Q: The target is a winged helix DNA-binding domain-containing protein from Actinomycetes: MDDADINPIIHQLMNFRVCGLLRRVDQAQFSALRDTLQVSDATLSKHIKSLIRVGYVSASKVANKERADSRRIMWLTLTPAGRKAFDSHIRALRQIADQWS

The starting binder is a nanobody, numbered sequentially along its chain: DVQLVESGGGLVHPGGSLRLSCAASGRTFSTDTMGWFRQAPGKDREFVAAISGSGGSTYYADSVQGRFTISRDNDKNSVYLQMNSLKPEDTAVYYCAALALVESGGRRSLEIYWGRGTQVTVSS

Modelled complex:
């Protein structure tokens, strides 16, 4: 039996929102995710760094073909470990909710 | 190729009006959220207004509420910003933006597209 425990990293609201959005797509631009969540660059960056550190999110920077400068687009994905952790966290929440129905 | 092209910027006296247009090509944005951002010299880009694709809900920054109106025309793949009662503080480059869920090569990507901007200057 795969025990579904509350994941304390993903349970933080912003991390939960980030993982939830990334779970619905194969990748997202940092700026698209930021604007969808309506947060600052600094706030999102902090949470992305935390999720990368635990191995749930991966980031890559790709040169923007349409720009003359060296600025890069940051792409974010939910890793296989991140998908498993998010799905397990959702199962744990469901089990708690179902205890009282 | 996706392009967003803004027009309608210019010089106007305080209290005047301008209507910005953003024509999109290379993708139909009728179900995507579209909006406007602005950037004054030396300041960060800031949100101005957005209109959702489903339901047409509109959202405005506090600084423009009641003065600006966003609308869209899906037949023309376009979004508009009616700017009334303009103030010197509204002086900025205005950017059209579209938040899109793009499918390509079996891959779903959340992307944001930007126009190149149109200058709005409010001065006596």

How does it sit?

A: Its CDR3 loop lies along a target strand. The backbones of binder R108, L110 and I112 hydrogen-bond to the target's D26, Q27 and Q29. Binder S109 and E111 touch target W75, while L99, L110 and I112 rest against A32 on a neighbouring target helix. All structures and binding changes here are computed predictions, not observations.

Q: Tell me if swapping G to N at position 106, L to I at 110 and E to K at 111 compromises binding.

A: Yes, predicted binding is weaker. In the parent sequence, the best design so far, G106 grazes target D26, L110 pairs with the strand and E111 lies against Q29 and W75. The variant has no reliable pose, so its contacts cannot tell us which swap matters.

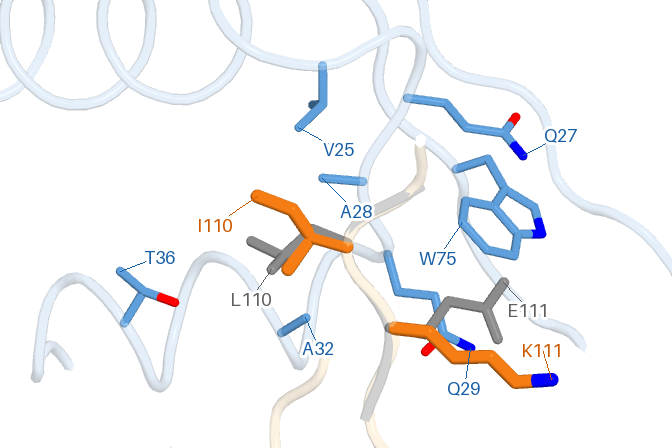
L110I and E111K near target Q27, Q29, A32 and W75, with old side chains gray, new ones orange and target residues blue. In every panel, a dashed line is a polar contact in that particular model; a bond that most other predictions lack is treated as absent in the text.

Q: True or false: with G to R at 106, S to T at 109 and I to F at 112, the binder no longer binds as well.

A: True, it is predicted to bind less well. S109 hydrogen-bonds to target Q27 and I112 touches S31 and A32, but the bulkier replacements cannot be placed with confidence.

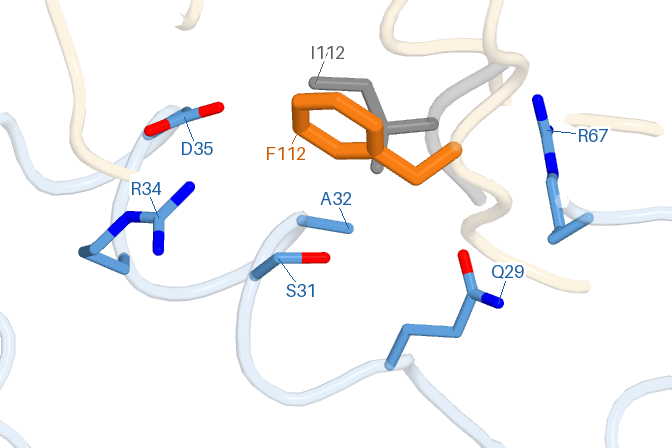
I112F beside target Q29, S31, A32 and D35.

Q: Does R to H at 107, R to Y at 108 and S to N at 109 lose or gain affinity?

A: It loses predicted affinity. This step rewrites the stretch that meets target D26 and Q27. The resulting pose is uncertain, leaving the cause open.

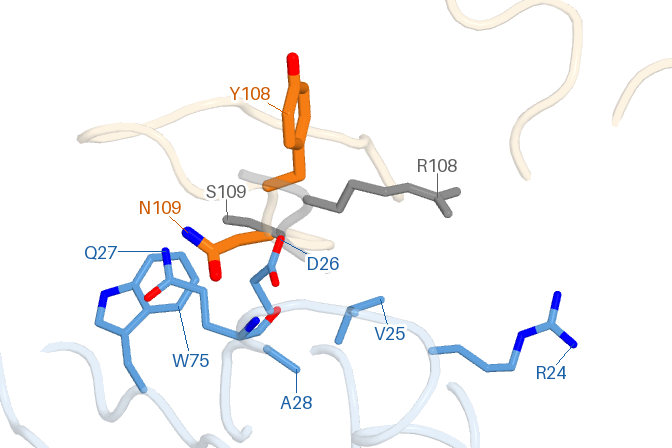
R108Y and S109N near target D26, Q27 and W75, with the variant overlaid on the earlier pose.

Q: What's the verdict on L to Y at 110 alone?

A: Unfavourable, with weaker predicted binding. The leucine nestles against target A28 and A32 while its backbone pairs with Q27 and Q29. With tyrosine no dependable pose emerges, which suggests the space between strand and helix is too tight for a large, polar-tipped ring.

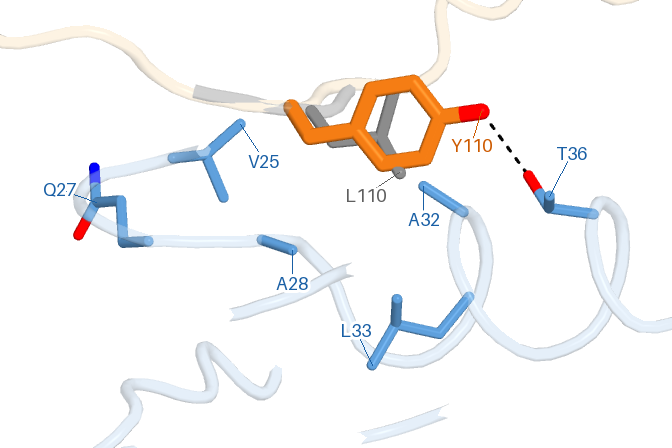
L110Y among target V25, A28, A32 and L33.

Q: Tell me if I to Y at 112 compromises binding.

A: It doesn't; it strengthens predicted binding. Tyrosine keeps isoleucine's backbone bond to target Q29 and its contacts with S31 and A32. It also reaches D35, packing against it and forming a hydrogen bond. A hydroxyl suits that carboxylate, so the added reach probably explains the gain. Y112 joins the parent sequence.

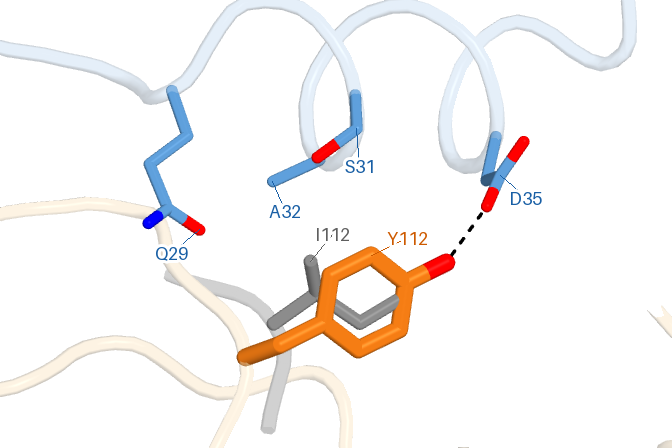
I112Y against target Q29, S31, A32 and D35.

Q: True or false: with S to R at 52, L to I at 99 and S to Y at 109, the binder falls behind the parent sequence.

A: False; it is predicted to bind better. In CDR2, where serine had no lasting contact, R52 hydrogen-bonds to the backbone of target T36, and nearby Y59 now touches Q38. I99 adds D35 to its A32 contact. Y109 gives up serine's hydrogen bond to Q27 but still lies on Q27 and W75, where a ring offers more surface. Binder R107 loses its Q27 contact, and binder R45 is no longer near the like charge of target R67. The three swaps share the credit and carry forward.

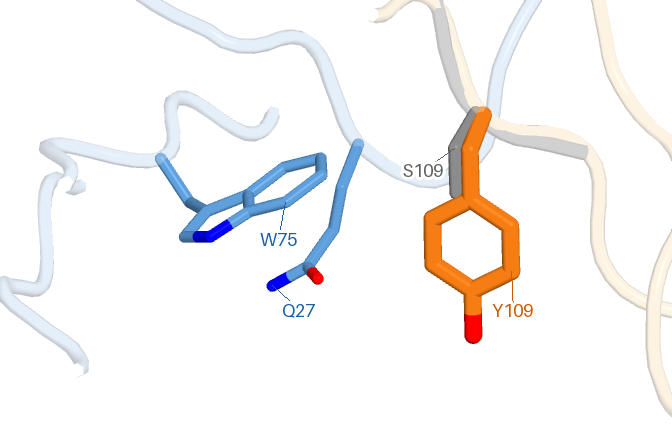
S109Y beside target Q27 and W75.

Q: Does R to K at 108, Y to H at 109 and Y to W at 112 lose or gain affinity?

A: It loses a great deal of predicted affinity. K108 keeps the strand pairing but drops arginine's contacts with target R24 and V25. H109 gains a hydrogen bond to Q27 and loses W75. W112 retains tyrosine's contacts. Losing the W75 packing may matter, but no swap is isolated.

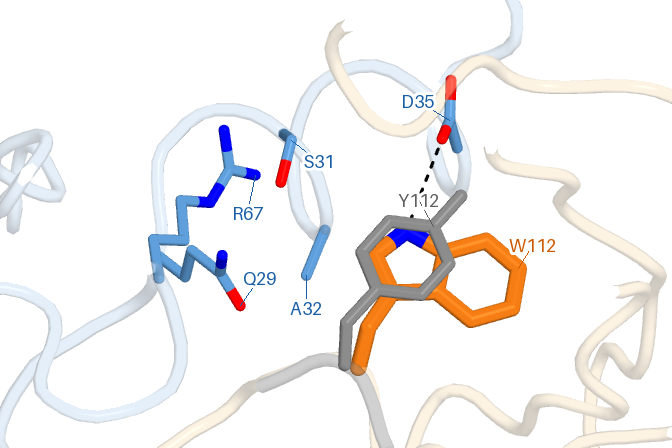
Y112W near target S31, A32 and D35.

Q: What's the verdict on R to V at 107, Y to R at 109 and Y to L at 112?

A: Strongly unfavourable in the prediction. V107 only brushes target D26, where arginine packed. R109 keeps Q27 and W75 and adds a hydrogen bond, but L112 no longer reaches D35. Binder R52 and Y59 also lose their bonds to T36 and Q38, and I99 leaves A32, so the hold on the helix appears to loosen.

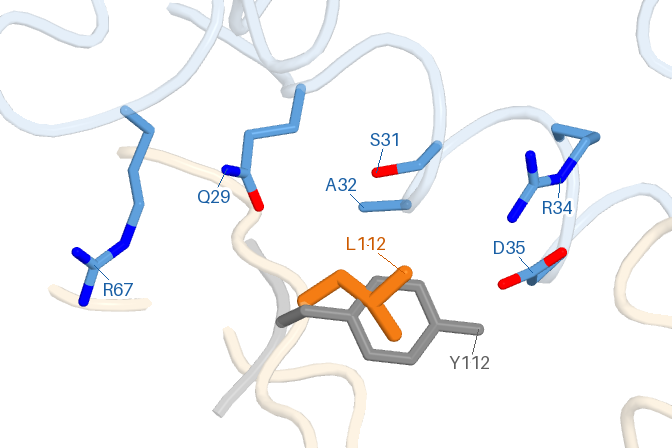
Y112L near target S31, A32 and D35.

Q: Tell me if R to I at 107, L to Y at 110 and E to Y at 111 compromises binding.

A: Yes, predicted binding is severely compromised. The old residues touch target D26, the strand and W75, and the new ones yield no trustworthy pose. Y110 is a suspect, having been unfavourable alone.

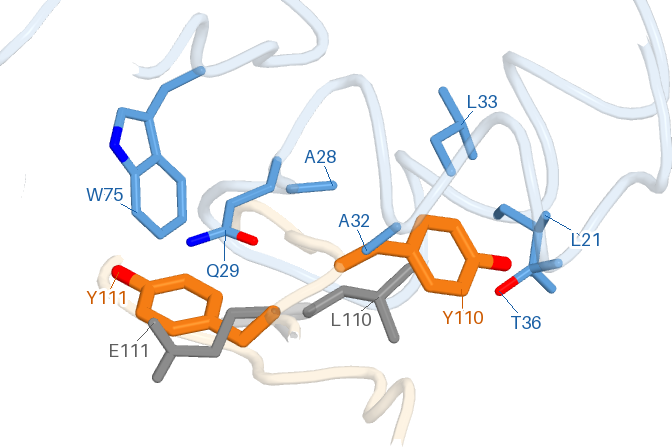
L110Y and E111Y near target A28, Q29, A32 and W75, with the variant overlaid on the earlier pose.

Q: True or false: with S to G at 30, the binder no longer binds as well.

A: False; it is predicted to bind about as well. Neither residue at this CDR1 position keeps contact with the target. The parent sequence stays unchanged.

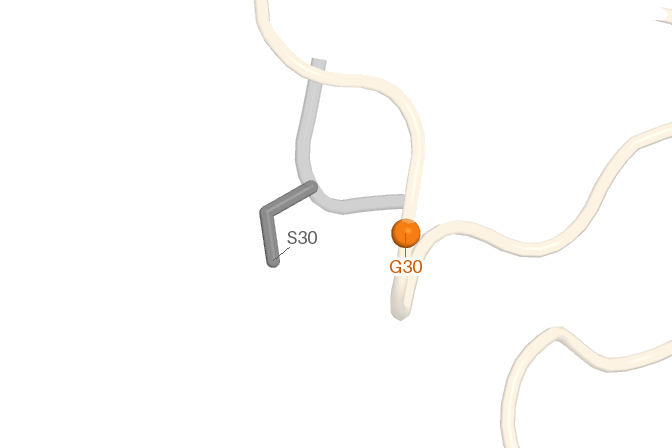
S30G, with the old binder overlaid on the new pose and no target residue close enough to draw.

Q: Does G to F at 106, R to H at 107 and Y to V at 112 lose or gain affinity?

A: Predicted affinity falls sharply. F106 just grazes target D26, and H107 packs there as arginine did. V112 is short and nonpolar and loses D35, a plausible cause. Binder F37 picks up a D35 contact, while Y59 loses its bond to Q38.

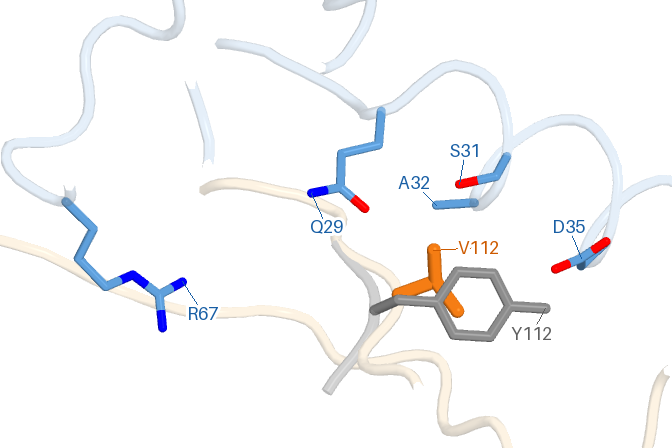
Y112V near target S31, A32 and D35.

Q: What's the verdict on I to Y at 99, E to S at 111 and Y to N at 112?

A: Unfavourable, with much weaker predicted binding. This step replaces two residues that meet target A32 and D35 and one that covers Q29 and W75. The pose becomes too uncertain to describe new contacts.

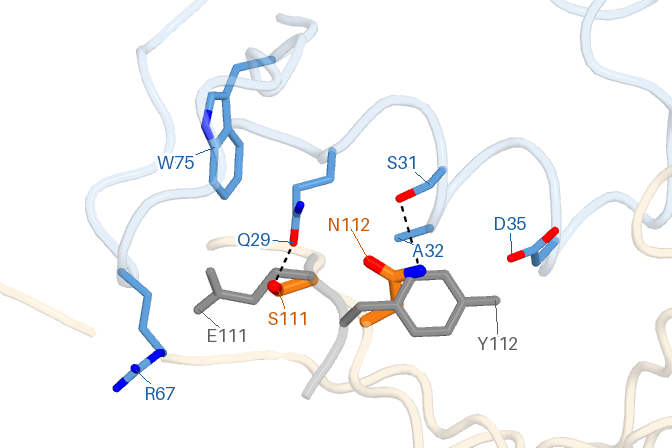
Y112N and E111S near target Q29, D35 and W75.

Q: Tell me if Y to D at 59, I to L at 99 and R to I at 107 compromises binding.

A: Yes, badly, according to the prediction. D59 loses tyrosine's packing and hydrogen bond with target Q38, and R52 lets go of T36. L99 keeps A32 and D35 and adds T36, I107 still touches D26, and L110 gains L33. The losses fall in CDR2, suggesting that this second foothold matters.

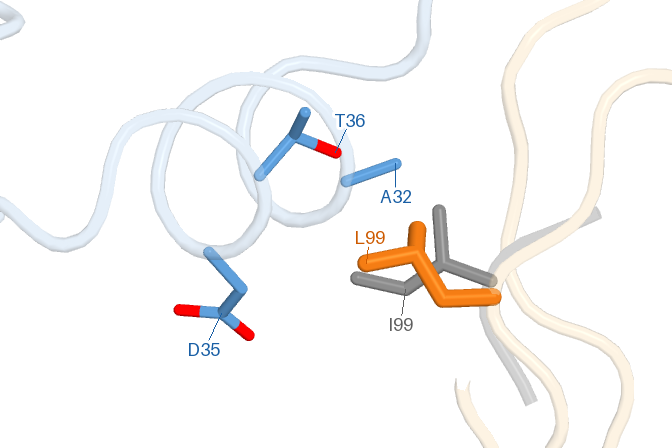
I99L against target A32, D35 and T36.

Q: True or false: with Y to Q at 59, Y to D at 109 and E to D at 111, the binder falls behind the parent sequence.

A: True, it is predicted to bind less well. Q59 touches target Q38 without tyrosine's hydrogen bond. D109 and D111 hydrogen-bond to Q27 and Q29, but D109 puts negative charge near target D26. Backbone bonds from R108 to Q27 and Y112 to Q29 disappear, as does Y112's packing on D35. Gains elsewhere, including a salt bridge from binder D44 to target R71, apparently cannot offset the frayed pairing.

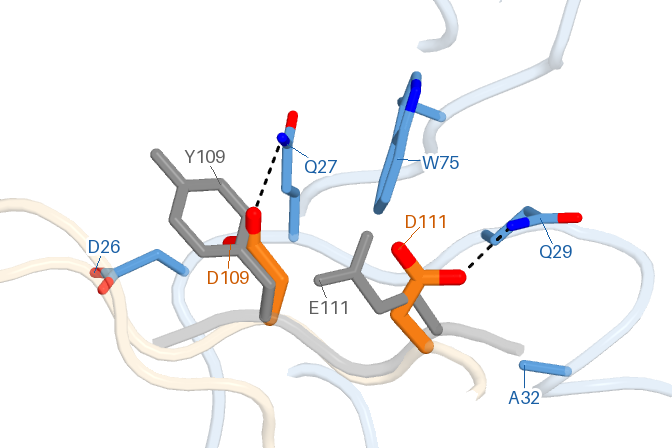
Y109D and E111D near target D26, Q27, Q29 and W75.

Q: Does F to S at 29, R to S at 108 and Y to F at 113 lose or gain affinity?

A: It gains predicted affinity. S108 gives up arginine's contacts with target R24 and V25, but keeps the strand pairing and adds hydrogen bonds to D26, using a short hydroxyl side chain well suited to that loop. Binder positions 29 and 113 have no lasting target contact before or after, so S108 is the likeliest contributor, though indirect effects are possible. All three carry forward.

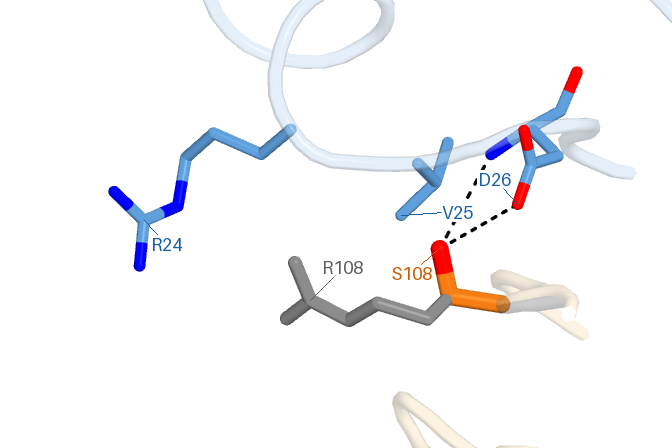
R108S beside target R24, V25 and D26.

Q: What's the verdict on R to S at 52, E to V at 111 and Y to I at 112?

A: Very unfavourable for predicted binding. Two swaps restore starting residues: S52 loses target T36 and Q38, and I112 loses D35 and S31. V111 keeps Q29 and W75. Binder Y59 also loses its Q38 bond, and F37 touching D35 seems poor compensation.

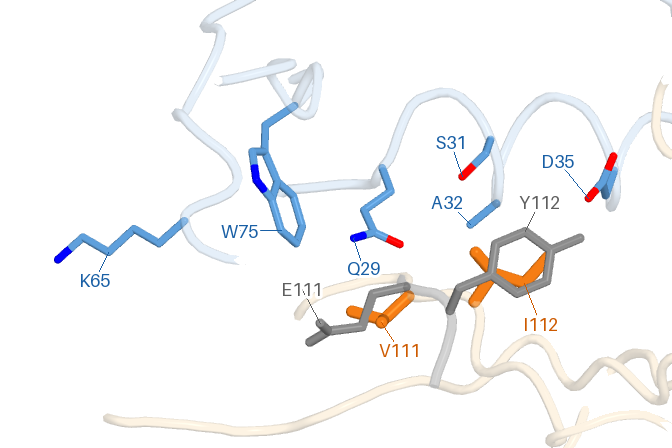
Y112I and E111V near target Q29, A32, D35 and W75.

Q: Tell me if S to G at 30, D to I at 32 and L to M at 101 compromises binding.

A: It doesn't; predicted binding improves. Binder I32 packs against target T36, where aspartate had no stable contact. The longer M101 keeps leucine's V25 contact and reaches R24, while S108 and L110 also settle against V25. G30 touches nothing and was neutral alone, so the added nonpolar packing is the likelier explanation. All three enter the parent sequence.

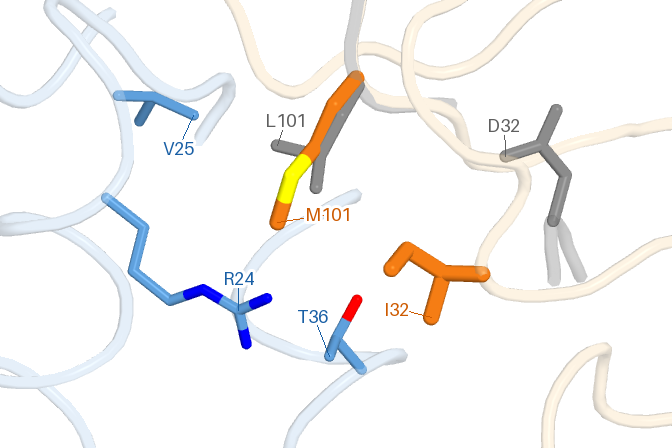
L101M and D32I near target R24, V25 and T36.

Q: True or false: with R to F at 52, Y to L at 59 and Y to W at 112, the binder no longer binds as well.

A: True, it is predicted to bind far less well. F52 touches target Q38, but its side chain cannot donate arginine's hydrogen bond to the T36 backbone. L59 loses Q38. W112 again keeps tyrosine's contacts, which points towards CDR2 without clearing tryptophan.

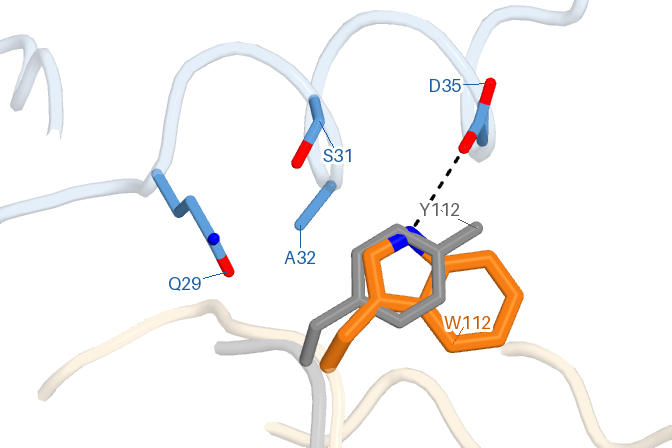
Y112W against target Q29, S31, A32 and D35.

Q: Which design comes out best overall?

A: The one completed by G30, I32 and M101. It also carries S29, R52, I99, S108, Y109, Y112 and F113, and is predicted to bind far better than the start, with a confidently modelled interface.

Its sequence is: DVQLVESGGGLVHPGGSLRLSCAASGRTSGTITMGWFRQAPGKDREFVAAIRGSGGSTYYADSVQGRFTISRDNDKNSVYLQMNSLKPEDTAVYYCAAIAMVESGGRSYLEYFWGRGTQVTVSS

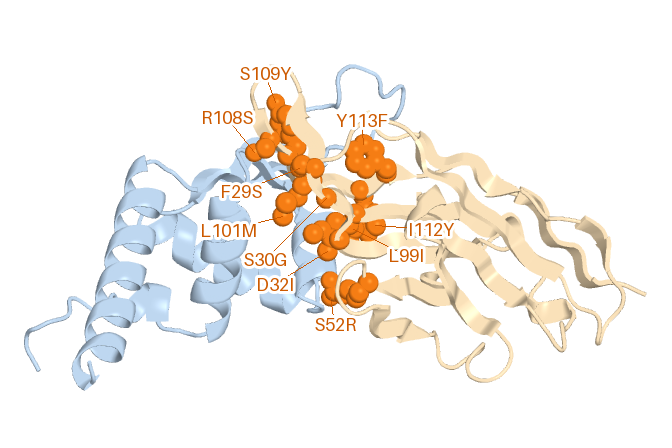
The final complex, with the target pale blue, the binder pale orange and side chains that differ from the start as orange spheres.

Q: What does this target want from a binder?

A: The predictions favor a CDR3 whose backbone at 108, 110 and 112 pairs with target D26, Q27 and Q29. Two side-chain preferences rest on single swaps: leucine over tyrosine at 110, between strand and helix, and tyrosine over isoleucine at 112, where it hydrogen-bonds to D35.

The rest come from combined swaps and are less certain. They favor a small polar serine at 108 for target D26, and tyrosine at 109 with glutamate at 111 against W75. Nonpolar residues at binder 32, 99 and 101 cover target T36, A32 and V25. In CDR2, arginine at 52 donates a bond to the T36 backbone and tyrosine at 59 meets Q38.

They disfavor a bulky ring at 110, residues at 112 that fall short of D35, negative charge at 109 beside D26, and swaps that break the strand pairing or strip away the CDR2 contacts.